# Mutating a minibinder against a Psychrobacter winged helix-turn-helix regulator

The target was a winged helix-turn-helix transcriptional regulator from an unclassified Psychrobacter, or possibly one domain of it.

Target sequence: MSKIVTKHIIKDAIETQSSQPNQVDNQIDNQMNSQIGNDEGSHDGNDKPYLLADECPITQFMLLVGGKWKPIIICLLVKHSVMRFSQLHHAIAGISEKVLATQLKELETAQLISRTTYPQIPPKVEYSLTEKGHSILPIFQQIVVWSEQNLDQFNP

Starting 90-residue minibinder: GPNGSEEEKKFANRIVLRHVKAYFKDRLDKLEKELNKFPPKKFPEARKLAKELQAEVADEKTADADAEEWKDDADKHFDKIFDAVEEEAD

Predicted complex (target, then binder):
Amino acid sequence: MSKIVTKHIIKDAIETQSSQPNQVDNQIDNQMNSQIGNDEGSHDGNDKPYLLADECPITQFMLLVGGKWKPIIICLLVKHSVMRFSQLHHAIAGISEKVLATQLKELETAQLISRTTYPQIPPKVEYSLTEKGHSILPIFQQIVVWSEQNLDQFNP
Amino acid sequence: GPNGSEEEKKFANRIVLRHVKAYFKDRLDKLEKELNKFPPKKFPEARKLAKELQAEVADEKTADADAEEWKDDADKHFDKIFDAVEEEAD
Repeated sequence: MSKIVTKHIIKDAIETQSSQPNQVDNQIDNQMNSQIGNDEGSHDGNDKPYLLADECPITQFMLLVGGKWKPIIICLLVKHSVMRFSQLHHAIAGISEKVLATQLKELETAQLISRTTYPQIPPKVEYSLTEKGHSILPIFQQIVVWSEQNLDQFNP
Repeated sequence: GPNGSEEEKKFANRIVLRHVKAYFKDRLDKLEKELNKFPPKKFPEARKLAKELQAEVADEKTADADAEEWKDDADKHFDKIFDAVEEEAD
């Protein structure tokens, strides 16, 4: 009894603690905004903004595929060609079903993945990359090269 | 949907495997925290097995191993760790 209880306690602690999302970027953005905000328009002469973030192709790309989950979902679909929701959920540690569903919907809306429903009982639903989604992979390859050269955690 | 080339699938496998190894590193770090709640001499086989898996996680020579095969082997290794914890829990 105590041996089985000890194993269960340790296993639960390991599996429960792995569900925490990374929030460092959100904290940094909040701190910067609080330090520099509220002084908008106090400058003289040529102080008006001249850059439109929404017009930047880099910004739009990052909005499309950024975040913790979308890059690994794309890589899984490259590796396996076609996957069901349960297979994706099983493969990605720490993602809830609700979060995965949201990520897949966003990727589908962006036309980076296709959701195919086969008419059978029960229905079979599969996800795969579109041609547009697949075209992202060379960009990811270069990001990995940069990260391996410049980030200490990937360059021991 | 379109299929990746063999080279692209190899790249994608490397990325997936990196995520798998990070997952097991996180689980091993948490296991170490739980075991450290007990005297250092308790759980000797579990600690030995954990150290062996830590070495496999860090082994860059396996960077092109199939991610799902590596994961399955690591899961079996973790089952042995949990069996050792159960056996040593007196």

The site was mostly helical. The target offered a hydrophobic surface around Ile72, Cys75, Val78, Leu137, Phe140 and Val144, charged partners in Lys79 and Glu148, and an N-terminal helix bearing Ile10 and Ile14. The binder met these mainly through its helices 1 and 3.

All structures and binding outcomes here were computed, and none came from experiment. Each variant was compared with the parent sequence, meaning the best design up to that point.

## Phe82Ile/Glu86Lys

In binder helix 3, Phe82 lay against target Lys7, Lys11 and Ile14, while Glu86 touched target Lys3 and formed a salt bridge with Lys7. The variant, modelled in complex with the target, was seemingly a much stronger binder and became the parent sequence.

Ile82 kept only target Ile14, and Lys86 had no stable partner. The pose shifted: binder His19 reached target Trp69 and Ile92, and binder Asn13 hydrogen-bonded to target Lys79. This reseating may have outweighed the lost salt bridge, though neither mutation could be credited alone.

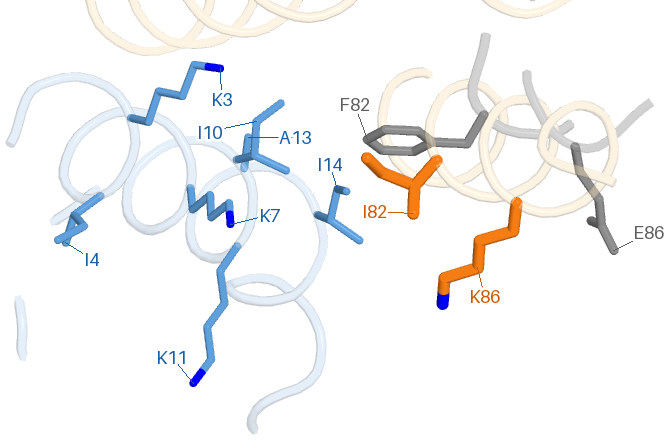
Phe82Ile/Glu86Lys, with old side chains in gray, new ones in orange, and target residues including Lys3, Lys7, Lys11 and Ile14 in blue. Here and below, any dashes link polar atoms that lie close in one sampled model; some don't hold up in repeat predictions, and the text doesn't count them.

## Ile15Leu/Asp72His

Binder Ile15, in helix 1, rested on target Cys75, and Asp72, in helix 3, hydrogen-bonded to target His90. Grafting both mutations onto the parent sequence left its predicted grip about the same, and they were not kept.

Leu15 preserved the cysteine contact, as suits a similarly sized hydrophobic residue. His72 lost the hydrogen bond, which suggested that it was dispensable or offset elsewhere.

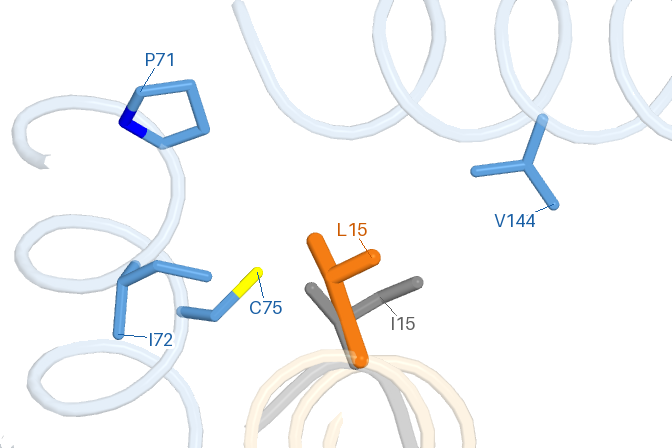
Ile15Leu beside target Pro71, Ile72, Cys75 and Val144.

## Asn3Asp/Arg27Lys

Binder loop residue Asn3 grazed target His134, while Arg27, in helix 1, hydrogen-bonded to the target's Ala13 backbone and touched its Gln17. Within the binder, this change sharply decreased predicted affinity.

Asp3 hydrogen-bonded to target Ser81, but Lys27 made no lasting contact. Binder His19 lost target Trp69, Ile92 and its hydrogen bond to the Ala93 backbone, so the cost may have been indirect.

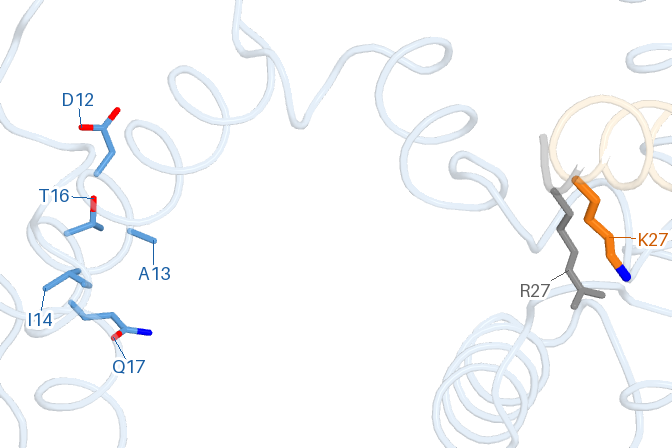
Arg27Lys near target Ala13, Ile14 and Gln17.

## Glu34Lys/Lys37Leu

In binder helix 1, Glu34 brushed target Ile10, and Lys37 had no regular partner. The modelled variant appeared to be a far weaker binder.

Lys34 gained a salt bridge with target Asp12 and packed against Ile9, while Leu37 stayed unengaged. Binder His19 again lost packing and its backbone hydrogen bond, perhaps a greater loss than the new charge pair could repay.

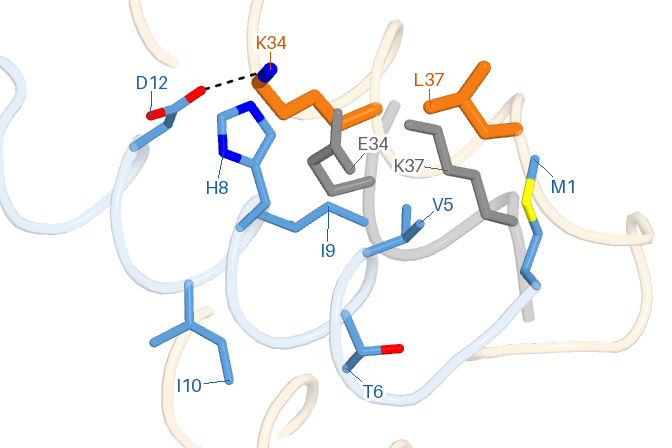
Glu34Lys/Lys37Leu alongside target Ile9, Ile10 and Asp12.

## Lys30Ala/Asp66Phe

Binder Lys30, in helix 1, lacked a persistent contact, whereas loop residue Asp66 formed a salt bridge with target Lys79. Introducing the pair into the parent sequence greatly loosened its predicted grip.

Neither new residue engaged the target. Phenylalanine cannot replace a carboxylate in a salt bridge, a plausible cause, although binder His19 also lost target Ile92 and Ala93.

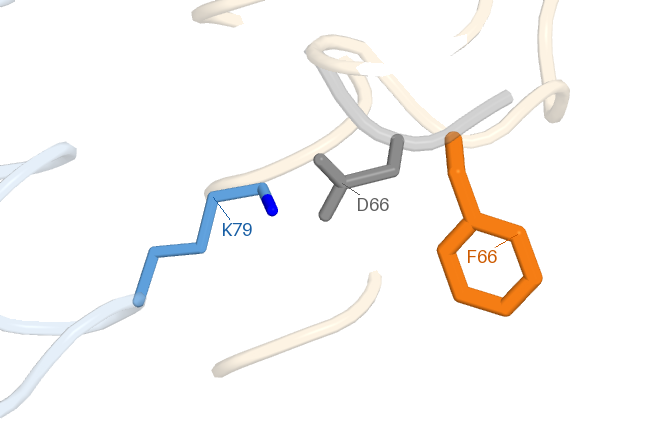
Asp66Phe with target Lys79.

## Glu8Tyr/Glu34Gln

In binder helix 1, Glu8 hydrogen-bonded to target His134 and lay against Leu137, while Glu34 skimmed target Ile10. The change lowered computed affinity by a wide margin.

Tyr8 touched target Leu137, Pro138 and Gln141 but lost the histidine bond. Gln34 hydrogen-bonded to target Asp12. The added packing apparently could not compensate for the missing bond and for contacts lost by binder Asn13 and His19.

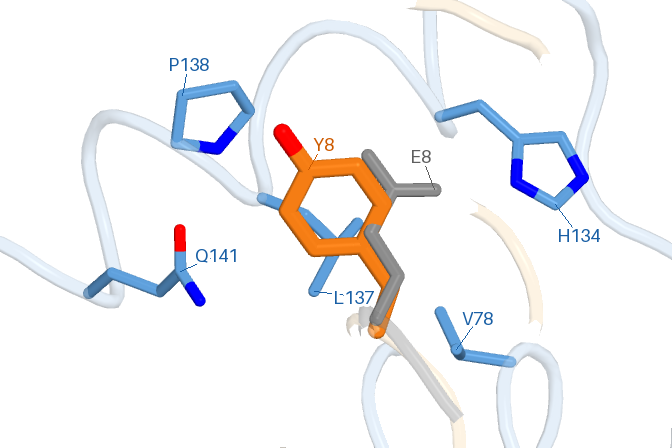
Glu8Tyr among target His134, Leu137, Pro138 and Gln141.

## Glu8Leu/Arg27Asn

These helix 1 mutations replaced the binder's hydrogen-bond partners for target His134 and the Ala13 backbone, respectively. Modelled with the target, the variant was seemingly a much weaker binder.

Leu8 lay against target Leu137 and Gln141, and Asn27 found no steady partner. Both hydrogen bonds were gone. Leucine's inability to bond to histidine may have mattered, but the two effects were not separated.

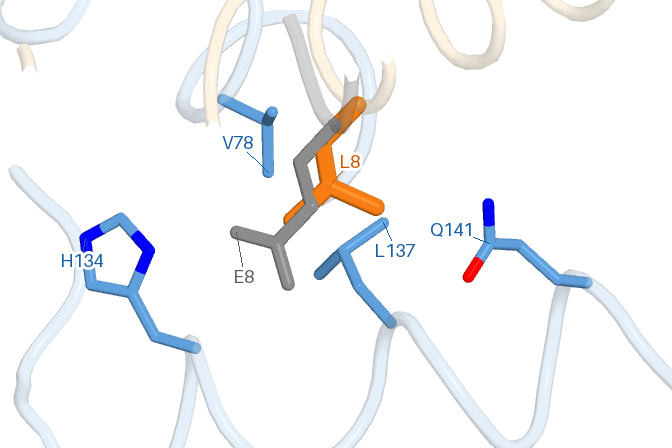
Glu8Leu near target Val78, His134, Leu137 and Gln141.

## His19Ile/Tyr23Ser

In binder helix 1, His19 nestled among target Trp69, Ile72, Ile92 and Ala93, hydrogen-bonding to the backbone of the last. Binder Tyr23 bonded to target Gln17 and covered Ala93 and Gly94. Grafting these mutations onto the parent sequence severely weakened its predicted hold.

Ile19 only grazed target Ile72, Ser23 lost contact, and the pose moved. The two rings probably supplied a combination of reach, packing and hydrogen bonding that the replacements lacked.

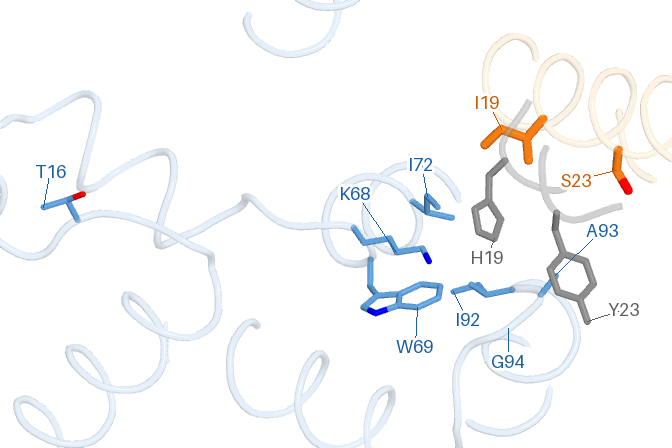
His19Ile/Tyr23Ser with target Trp69, Ile72, Ile92, Ala93 and Gly94.

## Ala12Val/Glu34Gln

In binder helix 1, Ala12 sat against target Cys75 and Val78, and Glu34 lightly touched target Ile10. Within the binder, the change greatly reduced predicted affinity.

Val12 added target Lys79 and Leu137 to its neighbours, and Gln34 hydrogen-bonded to target His8 and Asp12. These gains did not explain the result. Crowding by the branched valine was one possibility, and the loss of Glu34 another.

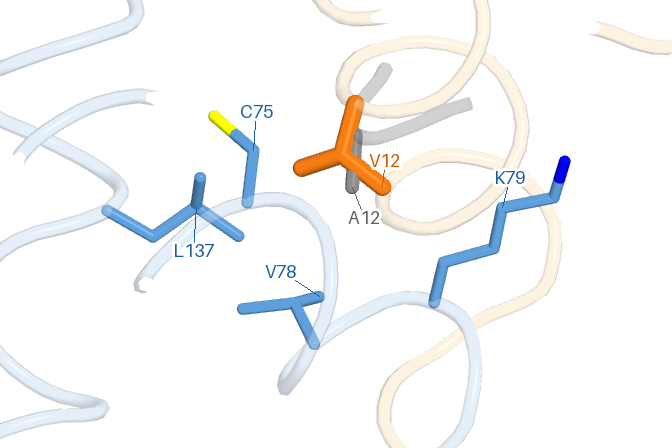
Ala12Val beside target Cys75, Val78, Lys79 and Leu137.

## Gly4Ser/Phe38Tyr

Both positions lay in binder loops, where Gly4 scarcely reached target His134 and Phe38 had no consistent contact. The variant, modelled in the complex, was seemingly a stronger binder and became the new parent sequence.

Ser4 hydrogen-bonded to target His134 and the Val78 backbone, while Tyr38 packed against target Val5 and Ile9. Binder Pro2 also gained target Thr130. The loops may thus have secured two separate parts of the site, though their individual shares remained unknown.

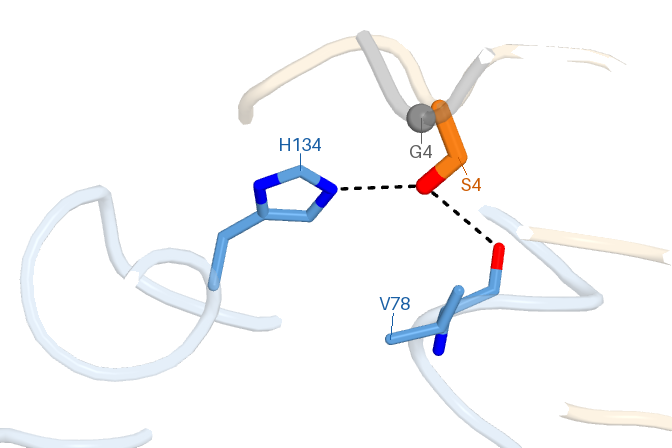
Gly4Ser with target Val78 and His134.

## Phe11Tyr/Asp26Asn

In binder helix 1, Phe11 contacted target Leu137, Phe140, Gln141 and Val144, whereas Asp26 had no stable partner. Adding these mutations to the parent sequence loosened its predicted grip.

Tyr11 hydrogen-bonded to the target's Gln141 backbone but lost the hydrophobic neighbours, and Asn26 remained unengaged. Accommodating the hydroxyl probably drew the ring off the nonpolar patch.

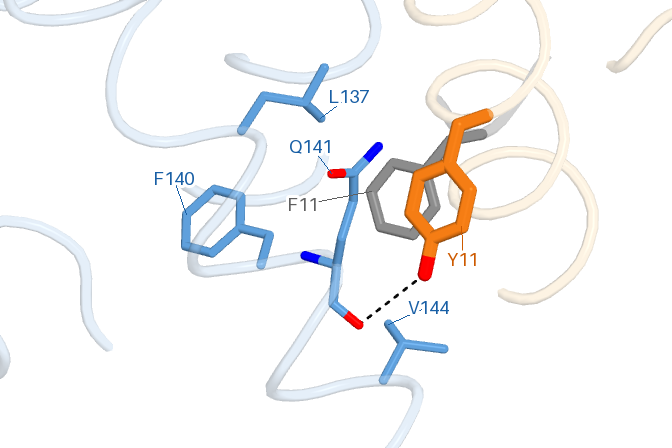
Phe11Tyr with target Leu137, Phe140, Gln141 and Val144.

## Glu8Val/Lys71Arg

Binder Glu8 still bonded to target His134. Lys71, in helix 3, bonded to the target's His90 backbone and lay across its Ala91 and Ala93. The change caused a large fall in computed affinity.

Val8 touched target Val78 and Leu137 without the histidine bond, and Arg71 kept its hydrogen bond but lost the alanine packing. Binder Pro2 and Ser4 also lost contacts, suggesting a disturbed N-terminal loop.

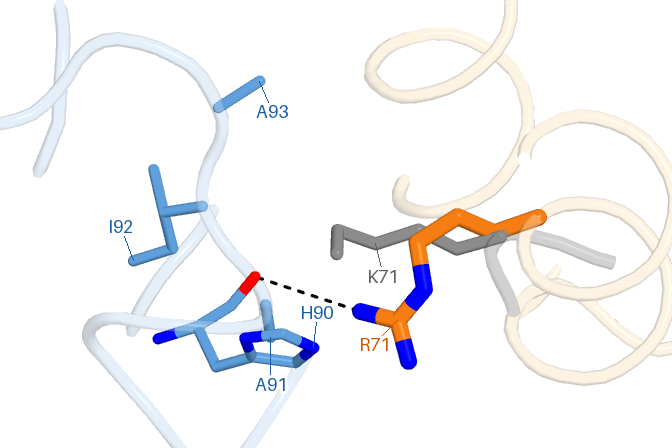
Lys71Arg beside target His90, Ala91, Ile92 and Ala93.

## Glu8Asp/Tyr23Ile

In binder helix 1, Glu8 engaged target His134 and Leu137, and Tyr23 rested on target Gln17, Ala93 and Gly94. In the modelled complex, this variant seemed a far weaker binder.

Asp8 retained only target Leu137, and Ile23 only target Ala93. Aspartate preserved the charge but was probably too short to reach the histidine, while isoleucine covered less than the ring had. Either could have contributed.

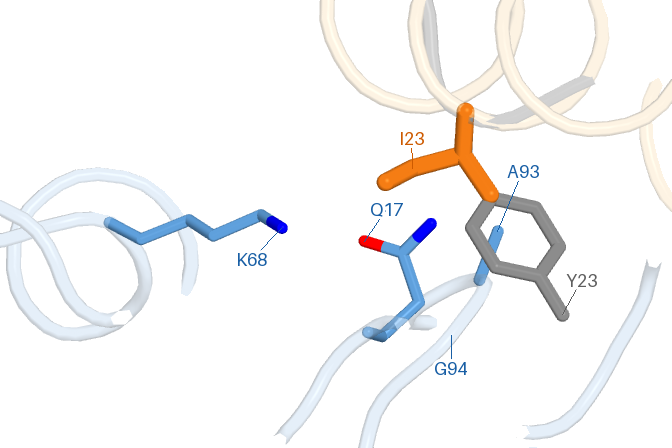
Tyr23Ile near target Gln17, Lys68, Ala93 and Gly94.

## Phe11Leu/Asp26Arg

Binder Phe11 spanned the target patch from Leu137 to Val144, while Asp26, further along helix 1, made no lasting contact. Grafting the pair onto the parent sequence was predicted to loosen its grip greatly.

Leu11 held only target Gln141, and Arg26 came near the similarly charged target Lys68. Reduced hydrophobic coverage and electrostatic repulsion were both plausible costs.

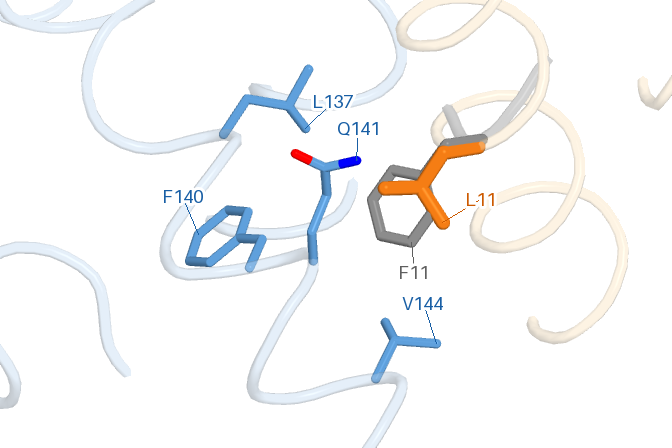
Phe11Leu with target Leu137, Phe140, Gln141 and Val144.

## Asp66Glu/Glu68Gln

Binder Asp66, in a loop, and Glu68, in helix 3, both formed salt bridges with target Lys79. Glu68 also bonded to target His80 and touched Ala91. Within the binder, the change decreased expected affinity.

Glu66 kept its salt bridge. Gln68 lost target Lys79 and His80 and bonded to His90 instead, making the neutralized charge the likelier cause.

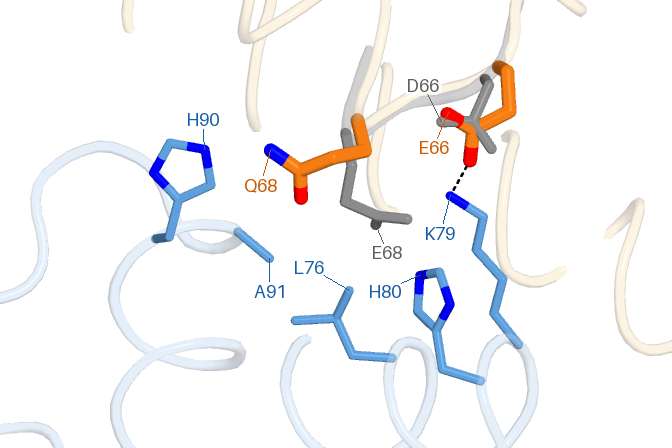
Asp66Glu/Glu68Gln around target Lys79, His80, His90 and Ala91.

## Arg27Glu/Leu31Glu

In binder helix 1, Arg27 now only skimmed target Ala13, Ile14 and Gln17, and Leu31 rested on target Ala13. The modelled variant was seemingly little different as a binder, and the parent sequence was retained.

The pose shifted, with Glu27 grazing target Lys7 and Glu31 bonding to the target's Ile10 backbone. Binder Glu34, Tyr38 and Lys86 each lost some packing, which suggested that this part of the interface tolerated rearrangement.

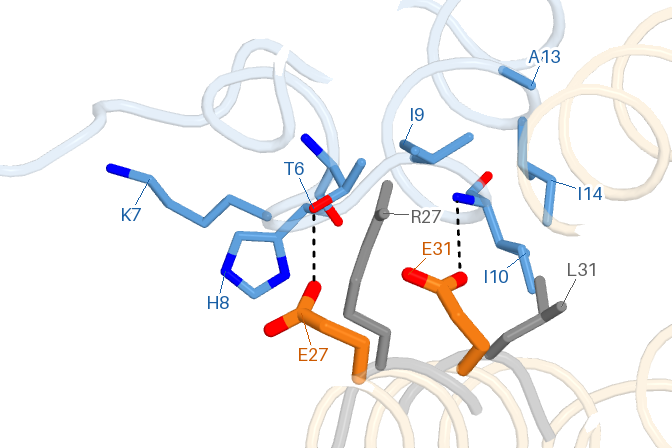
Arg27Glu/Leu31Glu alongside target Lys7, Ile10, Ala13 and Ile14.

## The final design and what the target wants

The best design carried Gly4Ser/Phe38Tyr/Phe82Ile/Glu86Lys. It was predicted to bind far better than the starting design, with a confidently modelled interface.

Final sequence: GPNSSEEEKKFANRIVLRHVKAYFKDRLDKLEKELNKYPPKKFPEARKLAKELQAEVADEKTADADAEEWKDDADKHFDKIIDAVKEEAD

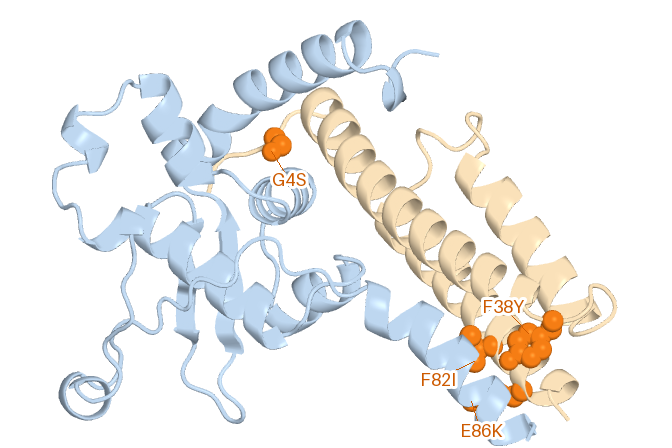
The final complex, with the target in pale blue, the binder in pale orange, and side chains that differ from the start as orange spheres.

The predictions favored an interface built on binder helix 1: an unsubstituted aromatic ring at Phe11 for target Leu137, Phe140 and Val144, and a small Ala12 with aliphatic residues at 15 and 16 around target Cys75. They also favored polar rings at binder His19 and Tyr23, beside the target's Ala93 loop. Glutamate at binder position 8 appeared to have the length and polarity for target His134, since every variant replacing it fared far worse.

Around this core, the predictions favored acids at binder positions 66 and 68 for target Lys79, and binder Lys71 across target Ala91 and Ala93. A small hydrogen-bonding Ser4 suited target Val78 and His134, while binder Tyr38, Ile82 and Lys86 lined the target's N-terminal helix.

They disfavored variants that replaced binder Phe11, enlarged Ala12, neutralized either acid facing target Lys79, or stripped contacts from binder His19. Variants replacing binder Glu34 also fared poorly despite new polar bonds, so added contacts alone were an unreliable guide. Because all mutations came in pairs, these single-position preferences remained inferences.